# Substitutions in an antibody Fv against a bacterial multi-ubiquitin domain-containing protein

The target is a bacterial multi-ubiquitin domain-containing protein, possibly one domain of it: MVVNGREKTVPKGEYSFDQIVALAFDPVPTGNNIVFTITYRGGHGHKPEGILVEGESVKVKDGMIFNVKATDKS

The starting Fv, with heavy (HC) and light (LC) chains each numbered sequentially: VH: QVQLVQSGAEVKKPGASVKVSCKASGYTSNDYKISWVRQAPGQGLEWMGWILDFLGVTSYNQKLQGRVTMTTDTSTSTAYMELRSLRSDDTAVYYCARRPIRGRKYREYWGQGTLVTVSS VL: DIVMTQSPDSLAVSLGERATINCKSSQSLLNPGVEMNALTWYQQKPGQPPKLLIYWSSTRASGVPDRFSGSGSGTDFTLTISSLQAEDVAVYYCQSQVSDSYTFGQGTKLEIK

Co-folded model of the target and the binder:
Amino acid sequence: MVVNGREKTVPKGEYSFDQIVALAFDPVPTGNNIVFTITYRGGHGHKPEGILVEGESVKVKDGMIFNVKATDKS
Amino acid sequence: QVQLVQSGAEVKKPGASVKVSCKASGYTSNDYKISWVRQAPGQGLEWMGWILDFLGVTSYNQKLQGRVTMTTDTSTSTAYMELRSLRSDDTAVYYCARRPIRGRKYREYWGQGTLVTVSS
Amino acid sequence: DIVMTQSPDSLAVSLGERATINCKSSQSLLNPGVEMNALTWYQQKPGQPPKLLIYWSSTRASGVPDRFSGSGSGTDFTLTISSLQAEDVAVYYCQSQVSDSYTFGQGTKLEIK
């Protein structure tokens, strides 16, 4: 998979919102006003693009591209 | 408060393997990134790799030439680092560090270090 | 991958004076997902594990005194101790965390003059 323009070799499987964030940032930006936005593309079949929201998971496969942004909404 | 306790010092011959453990006490260790760092005598810090707990996703320092394996046992809150095909220049103090992948404040916990001596 | 170069290799500063440690990376440390630089500073005292001081180039970790500050962007970064205390005698390391492969600088030894 690619996360924020960087290739990552990871097992196929289901990844949570928090786990995708942790693949994008180290350390994960902290603060009560930090909001993460996750979009993806290269999804399988008829779902080439999508948004991953907090509390959800996504099935990760080869060729998926993720964009993760951290925004301070203070 | 989380405390990390590493396994004791080891003396090894070249060609052997070593497996260092790092046990967390206190709260459960769900969804942690665990890093391993070593320091040869009189030298600086060298990053060895990290493992994302829960998923077992890893990233290793390429300079270790595939000789390292990192694993976790979530039931015991213990992380392991195994270094194979030991050489004398692998003599170092080996540290583990943990941080949660999510939290309101950044917290990083370090083990006390494990001396591994490789001598013929 | 990324080479991290610290300067100076050692530094002697009088108590209460300002200490400045520089770190230069061979590549930009700007993280594209946030407009912040993935540069971390560690303090290590003899016989102890490293201690996190600063992350994201300028954010102090919990429990780190206000006299420690980080600055810089792109490839050039600075750790500043505004008023040196006796307990600040240590080796200081910068580390790149912009990719999956992390790199430490060679360290800077800080002593009291």
């Amino acid at each position: 998979m690619v996360v924020n323009g960087r290739e990552k070799t990871v097992p196929k499987g289901e990844y949570s919102f928090d786990q995708i964030v942790a693949l994008a940032f180290d350390p994960v930006p902290t603060g009560n006003n930090i909001v993460f936005t996750i979009t993806y593309r290269g999804g399988h079949g008829h779902k080439p693009e999508g948004i991953l929201v907090e509390g959800e998971s996504v099935k990760v496969k080869d060729g998926m591209i993720f964009n993760v942004k951290a925004t301070d909404k203070s | 408060q989380v405390q990390l306790v590493q396994s004791g010092a080891e003396v090894k011959k070249p060609g052997a393997s070593v497996k260092v453990s790092c046990k967390a006490s206190g709260y459960t260790s769900n969804d942690y990134k665990i890093s391993w760092v070593r320091q040869a005598p009189g030298q600086g810090l060298e990053w060895m790799g990290w493992i994302l707990d829960f998923l077992g996703v890893t990233s290793y320092n390429q300079k270790l030439q595939g000789r390292v394996t990192m694993t976790t046992d979530t039931s015991t809150s213990t992380a392991y680092m195994e270094l194979r095909s030991l050489r004398s220049d692998d003599t170092a103090v080996y540290y583990c560090a943990r941080r949660p992948i999510r939290g309101r404040k950044y917290r990083e916990y370090w083990g006390q270090g494990t001396l591994v001596t490789v001598s013929s | 991958d990324i080479v991290m170069t610290q300067s100076p290799d050692s530094l002697a500063v009088s108590l209460g004076e300002r200490a400045t440690i520089n770190c230069k990376s061979s590549q930009s440390l700007l993280n594209p997902g946030v407009e912040m630089n993935a540069l971390t500073w560690y303090q290590q005292k003899p016989g102890q594990p490293p201690k996190l001081l600063i992350y994201w180039s300028s954010t102090r970790a919990s429990g780190v005194p206000d006299r420690f500050s980080g600055s810089g962007s792109g490839t050039d970064f600075t750790l500043t101790i505004s008023s040196l205390q006796a307990e600040d005698v240590a080796v200081y390391y910068c580390q790149s965390q912009v990719s999956d492969s992390y790199t430490f600088g060679q360290g800077t030894k800080l002593e009291i003059k």

All structures and changes in binding described here are computed predictions, unconfirmed by measurement.

1. What does HC Arg104→Pro do, where the arginine only brushes target Thr30, Gly31 and Asn32? It is predicted to be harmless, and the starting design remains the parent sequence, the one on which the next mutant is built. Proline makes no lasting target contact, and the arginine probably contributes little here.

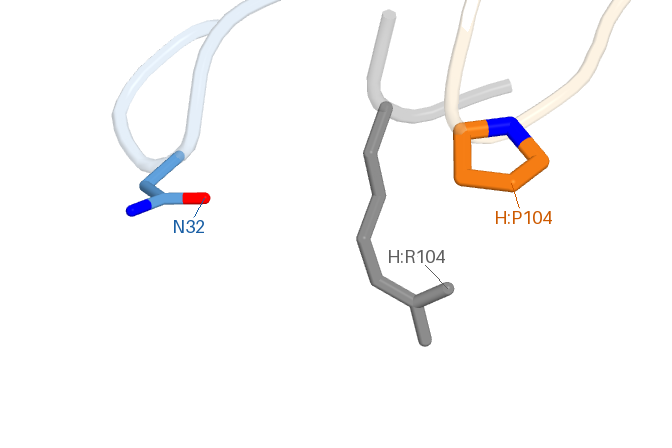
HC Arg104→Pro near target Asn32, with the old side chain gray, the new one orange and the target blue. The close-ups each come from a single predicted structure, whose polar contacts are dashed; the discussion ignores those that don't recur across predictions.

2. How does HC Ile101→Leu + LC Asn31→Lys + LC Tyr102→Asn fare? The isoleucine rests on target Gln19 and Ala22, the asparagine on target Phe25, and the tyrosine hydrogen-bonds to target Asp26. The mutant comes out behind in the prediction and is dropped. It cannot be placed reliably on the target, so no contacts are available to explain the loss.

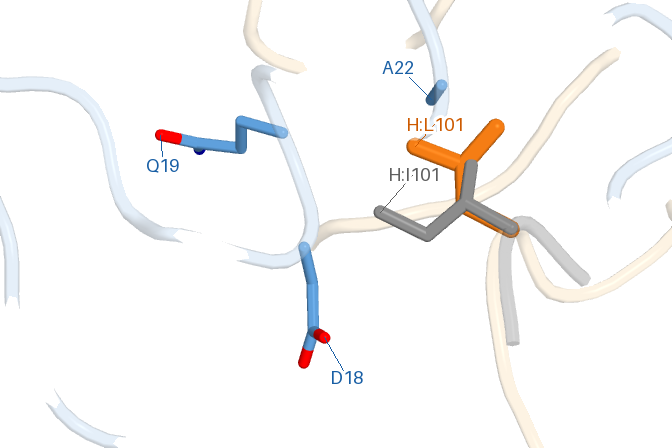
HC Ile101→Leu with target Asp18, Gln19 and Ala22.

3. What follows from HC Val57→Ala + HC Gly103→Pro + HC Tyr106→Phe? The valine touches target Val10, the glycine grazes target Thr30, and the tyrosine lies against target Pro27. The prediction is about level, and the parent sequence stays. Alanine loses Val10, while proline and phenylalanine only skim Thr30. Gains elsewhere, including a hydrogen bond from HC Asp31 to target Gln19, may compensate.

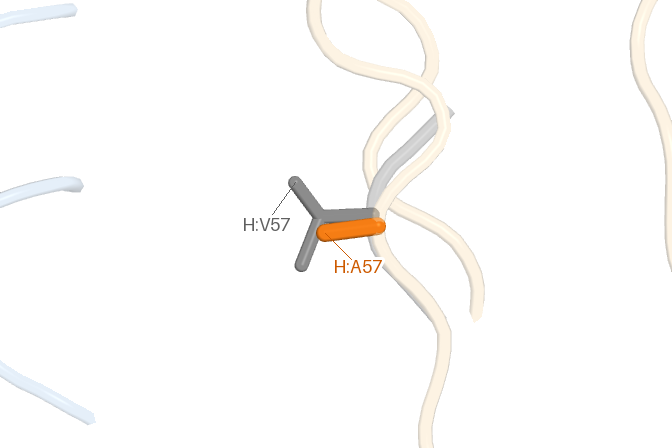
HC Val57→Ala, with the old binder laid onto the new pose.

4. What about HC Tyr106→Leu alone, at that CDR-H3 contact with target Pro27? This is a large predicted gain, and the mutant becomes the parent sequence. Leucine keeps the proline contact, and CDR-H2 gains contacts with target Ala22 and Leu23, although HC Ile101 and Arg102 give up some with the same helix. A smaller nonpolar side chain may let the Fv settle more comfortably than an aromatic ring does.

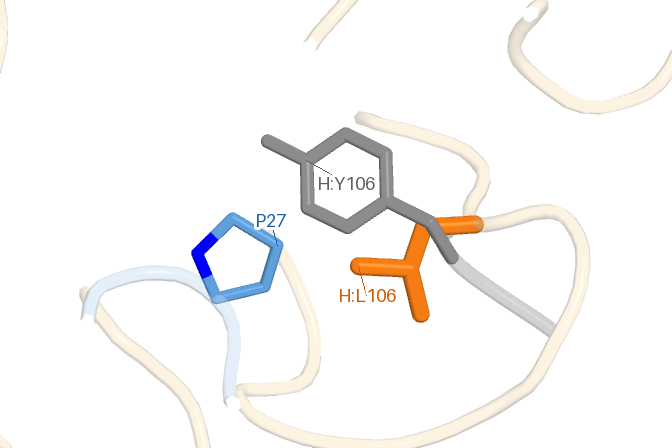
HC Tyr106→Leu with target Pro27, the old binder laid onto the new pose.

5. How does CDR-L3 respond to LC Val98→Ile + LC Tyr102→Phe? The valine hardly reaches target Arg6, while the tyrosine hydrogen-bonds to target Asp26. The mutant is far inferior by the score and is set aside. No dependable model of the complex emerges. Loss of the hydroxyl that bonds to Asp26 is a plausible cause, but neither substitution is tested alone.

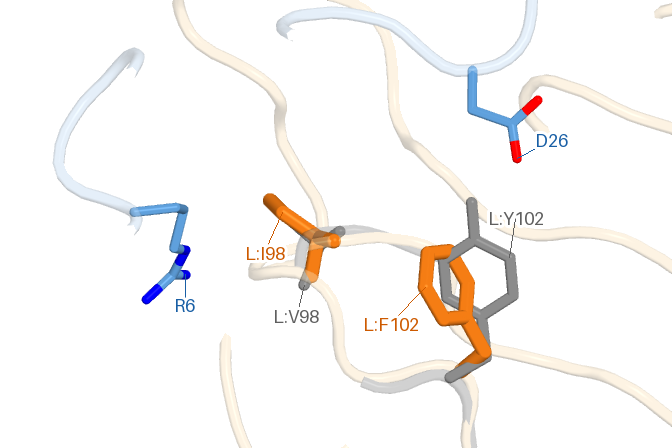
LC Val98→Ile + LC Tyr102→Phe with target Arg6 and Asp26, the mutant laid onto the earlier pose.

6. What happens with HC Lys33→Met + LC Gly33→Asn + LC Val98→Tyr? The lysine forms a salt bridge with target Asp26, the glycine shares a backbone hydrogen bond with target Ala70, and the valine grazes target Arg6. A large predicted loss leaves the parent sequence unchanged. Asparagine keeps the backbone bond and adds target Asn4 and Phe25, while tyrosine stays marginal. Methionine touches Asp26 but cannot pair with its charge, which is the likeliest cost.

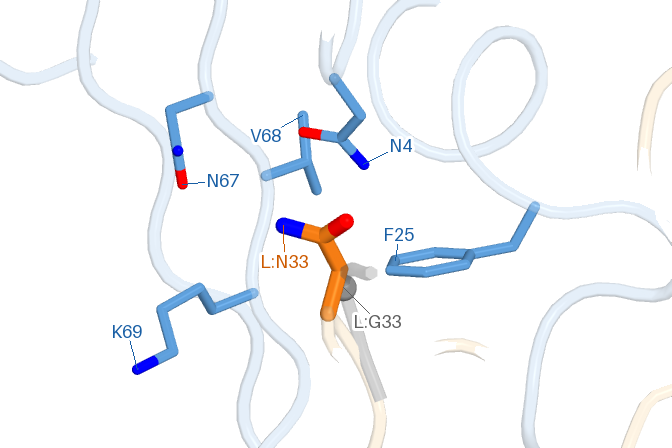
LC Gly33→Asn with target Asn4, Phe25 and Asn67.

7. Where does HC Val57→Ile + HC Arg107→Pro + LC Tyr102→Lys lead? The valine contacts target Val10 and Leu23, the arginine has no stable target partner, and the tyrosine bonds to target Asp26. The mutant comes out far behind in the prediction and is discarded. Lysine forms a salt bridge with Asp26, isoleucine keeps only Val10, and proline makes no contact. The new charge may be a poor replacement for tyrosine, or proline may distort CDR-H3.

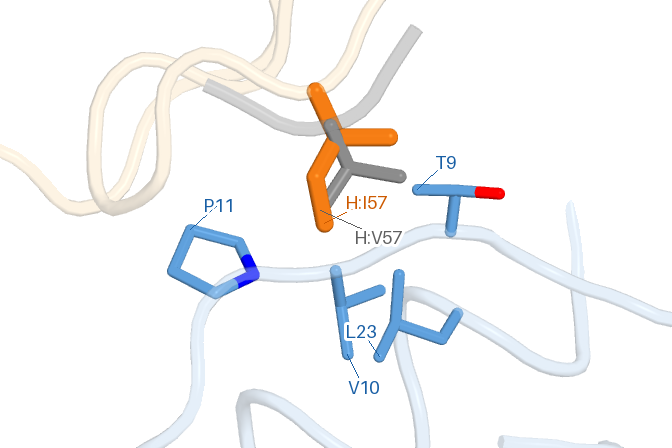
HC Val57→Ile with target Thr9, Val10, Pro11 and Leu23.

8. What comes of enlarging three small residues, in HC Gly103→His + LC Gly33→Trp + LC Ser99→Glu? In order, they brush target Thr30, bond to the backbone of target Ala70 and touch target Arg6. The mutant is superior by the score, and all three substitutions enter the parent sequence. Histidine hydrogen-bonds to the backbone of target Val28 and rests against Thr30. Tryptophan keeps the Ala70 bond while covering target Asn4, Phe25 and Asn67, and glutamate forms a salt bridge with Arg6. Each could help, but their shares cannot be separated.

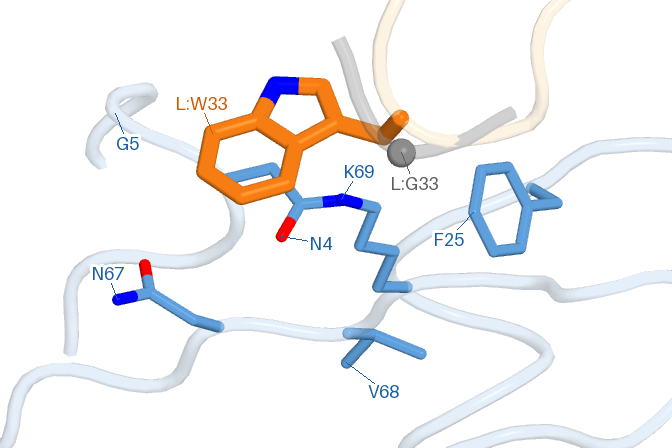
LC Gly33→Trp with target Asn4, Phe25 and Asn67.

9. What is the effect of LC Tyr55→Met + LC Glu99→Gly + LC Asp100→Asn? The framework tyrosine touches target Pro27 and hydrogen-bonds to target Thr30, while the glutamate pairs with target Arg6 and the aspartate just reaches it. The combination is predicted to be very harmful and is not kept. Methionine retains Pro27, but the Thr30 bond and Arg6 salt bridge disappear, as does the bridge from HC Arg99 to target Asp26. Lost charge pairing probably contributes.

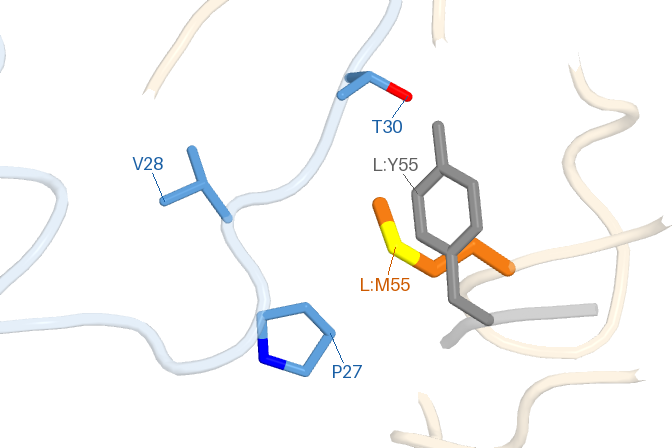
LC Tyr55→Met with target Pro27, Val28 and Thr30.

10. How does HC Asp31→Trp + LC Val98→Tyr compare? The CDR-H1 aspartate hydrogen-bonds to target Gln19, and the valine now has no regular target contact. This mutant comes out ahead in the prediction and becomes the parent sequence. Tryptophan lies across target Asp18 and Gln19, while tyrosine finds no partner. Covering the helix and removing a negative charge near Asp18 may explain the gain, though an indirect effect of the tyrosine remains possible.

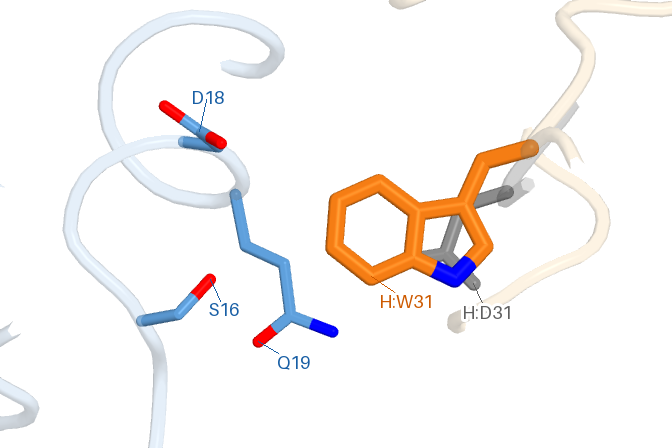
HC Asp31→Trp with target Ser16, Asp18 and Gln19.

11. What does the charge reversal HC Arg104→Glu bring? The arginine now hydrogen-bonds to target Asn32 and, through its backbone, to target Thr30. The score is essentially unchanged, so the parent sequence stands. Glutamate keeps the backbone bond and loses Asn32. As with the earlier proline, this suggests that the side chain matters little.

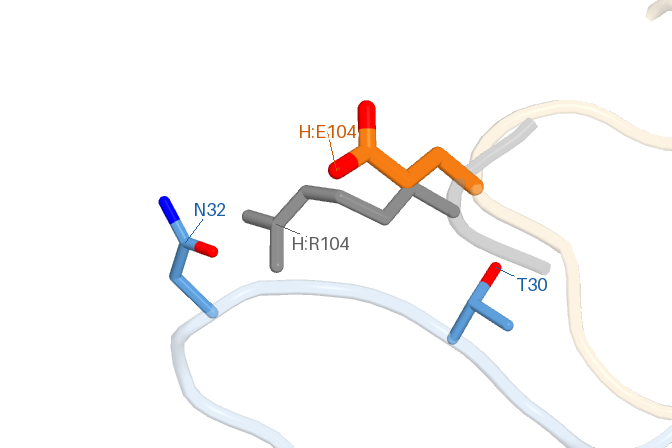
HC Arg104→Glu with target Thr30 and Asn32.

12. What results from HC Leu55→Tyr + HC Arg102→Ile + LC Glu99→Leu? The leucine sits against target Tyr15 and Leu23, and the charged residues form salt bridges with target Asp18 and Arg6, respectively. The result is a predicted loss, and the mutant is dropped. Tyrosine contacts target Pro11 and Tyr15 and bonds to the backbone of target Glu14. The two nonpolar replacements still touch their charged neighbors, but contact alone probably cannot replace the salt bridges.

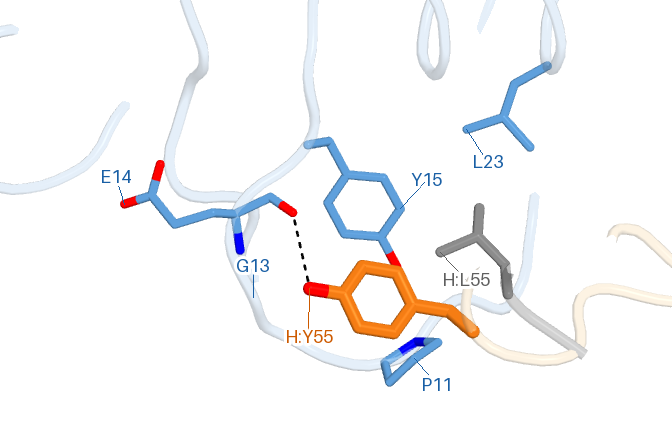
HC Leu55→Tyr with target Pro11, Glu14, Tyr15 and Leu23.

13. How does the Fv take HC Arg99→Asn + LC Asn31→Ser? The arginine pairs with target Asp26 and leans on target Pro27, while the LC asparagine only skims target Phe25. The mutant is far inferior by the score and goes no further. Neither new residue holds a target contact. The arginine has much more to lose, so its removal is the likelier cause.

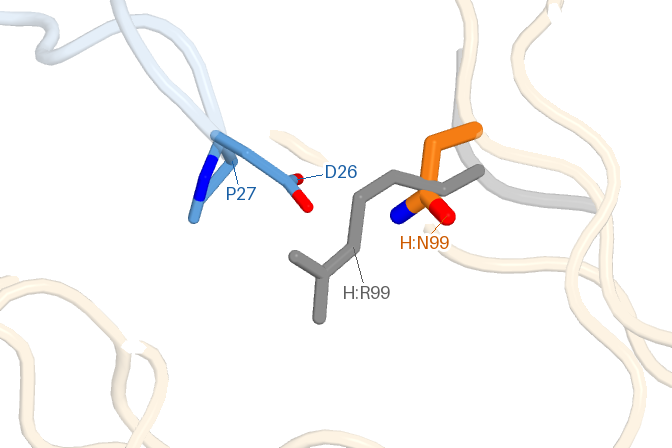
HC Arg99→Asn with target Asp26 and Pro27.

14. What changes with HC Lys33→Arg + HC Leu55→Phe? The lysine bridges to target Asp26, and the leucine touches target Tyr15 and Leu23. The pair is predicted to be harmless but is not adopted. Arginine preserves the salt bridge and adds bonds to the backbone of target Ala22 and Phe25, while phenylalanine meets target Pro11 and Tyr15. Retaining positive charge at one site and nonpolar bulk at the other appears sufficient.

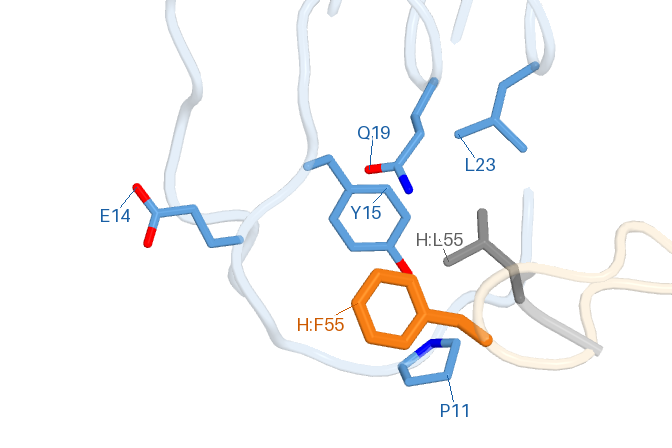
HC Leu55→Phe with target Pro11, Tyr15 and Leu23.

15. What if HC Leu106→Arg replaces the leucine lying against target Pro27? The predicted loss is large, and leucine stays. Arginine still reaches the proline, but HC His103 loses its bond to target Val28 and its contact with target Thr30. A long, charged side chain probably fits this nonpolar spot poorly and disturbs the surrounding loop.

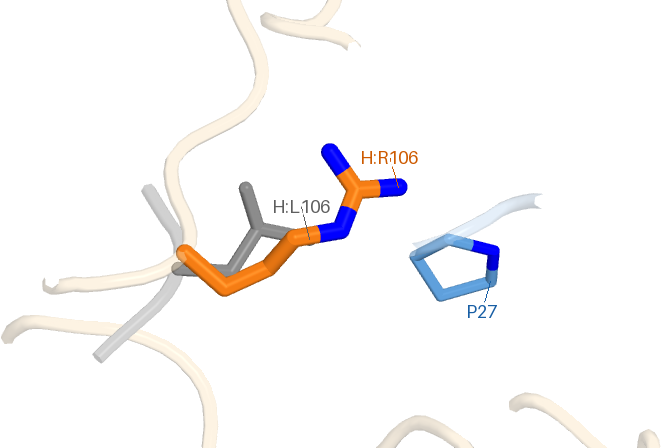
HC Leu106→Arg with target Pro27.

16. How does LC Tyr55→Arg turn out, at the framework position that also touches target Pro27? It comes out far behind in the prediction, and tyrosine is retained. The binding arrangement is too uncertain to read contacts from. One possibility is that the proline is better served by an aromatic face than by a charge.

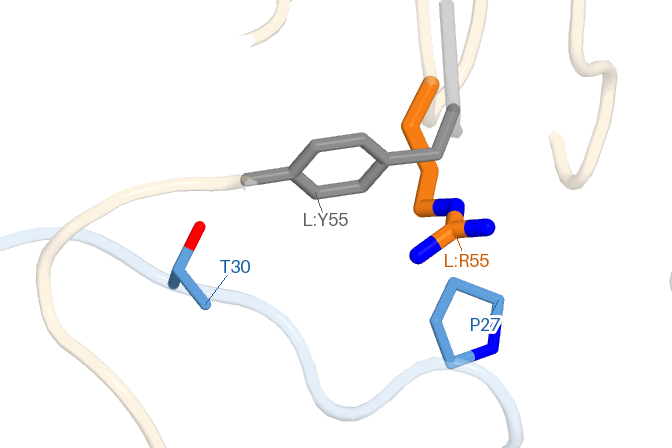
LC Tyr55→Arg with target Pro27 and Thr30.

17. What does LC Trp56→Lys do in CDR-L2? The tryptophan lies against target Pro27 and Pro29 and hydrogen-bonds to the Pro27 backbone. The substitution is predicted to be very harmful and is rejected. Lysine makes no persistent contact, and HC Arg99 and His103 also lose contacts with this target loop. The indole likely matters because it offers both a flat surface and a hydrogen-bond donor.

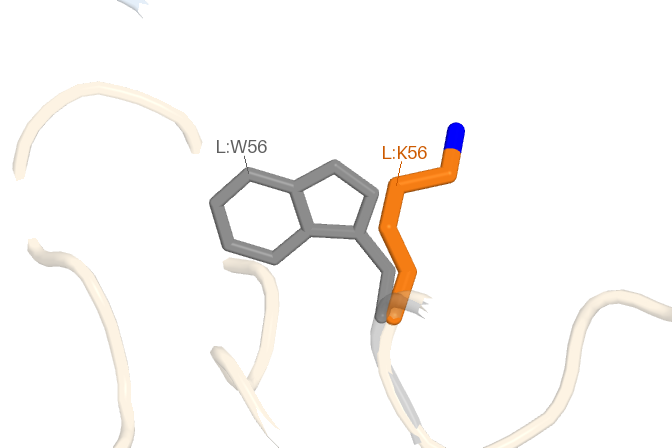
LC Trp56→Lys, with the old binder laid onto the new pose.

18. Where does HC Trp31→Arg + HC Arg99→Met + LC Trp33→Leu stand? The HC tryptophan covers target Asp18 and Gln19, and the arginine engages target Asp26 and Pro27. The LC tryptophan spans target Asn4, Phe25 and Asn67, with a backbone bond to target Ala70. The mutant is far inferior by the score and is not kept. It has no trustworthy modelled position, so the cause is uncertain, though it removes two broad rings and a salt-bridge partner at once.

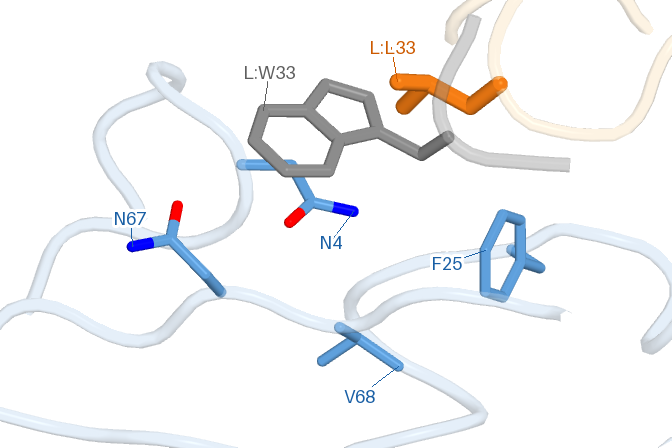
LC Trp33→Leu with target Asn4, Phe25, Asn67 and Val68.

The best design is mutant 10, which has a confidently modelled interface and comes out far ahead of the start in the prediction. It carries HC Asp31→Trp + HC Gly103→His + HC Tyr106→Leu + LC Gly33→Trp + LC Val98→Tyr + LC Ser99→Glu.

Its sequence is: VH: QVQLVQSGAEVKKPGASVKVSCKASGYTSNWYKISWVRQAPGQGLEWMGWILDFLGVTSYNQKLQGRVTMTTDTSTSTAYMELRSLRSDDTAVYYCARRPIRHRKLREYWGQGTLVTVSS VL: DIVMTQSPDSLAVSLGERATINCKSSQSLLNPWVEMNALTWYQQKPGQPPKLLIYWSSTRASGVPDRFSGSGSGTDFTLTISSLQAEDVAVYYCQSQYEDSYTFGQGTKLEIK

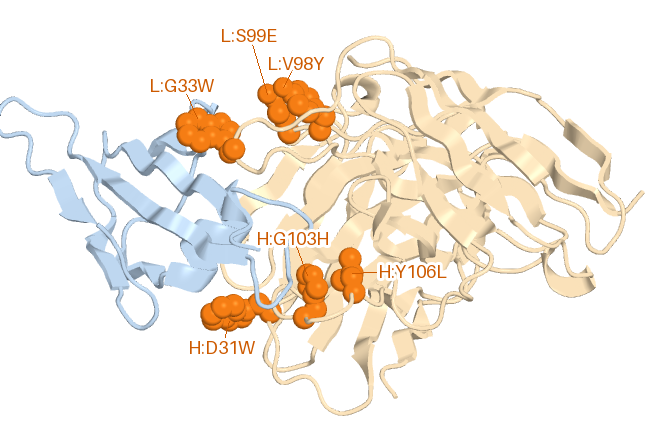
The final complex, with the target pale blue, the binder pale orange and side chains that differ from the start as orange spheres.

The predictions favor a binder built around the target loop from Phe25 to Thr30. Target Asp26 is best met by positive side chains at HC 33 (lysine or arginine) and HC 99 (arginine), together with the hydroxyl of LC Tyr102, although this evidence comes from combined substitutions. Single substitutions give firmer guidance around target Pro27, which favors a compact nonpolar leucine at HC 106 and the rings of LC Tyr55 and Trp56.

Around that center, the predictions favor tryptophan at LC 33 over target Phe25, histidine at HC 103 beside target Val28, acidic residues at LC 99 and 100 facing target Arg6 and Lys8, and tryptophan at HC 31 against the target helix. These preferences also rest on groups of substitutions. HC 104 tolerates very different side chains, and HC 55 appears to accept leucine or phenylalanine.

The changes to avoid, by these predictions, are placing positive charges at HC 106, LC 55 or LC 56, removing the partners of target Asp26, and trading salt bridges for nonpolar contact alone.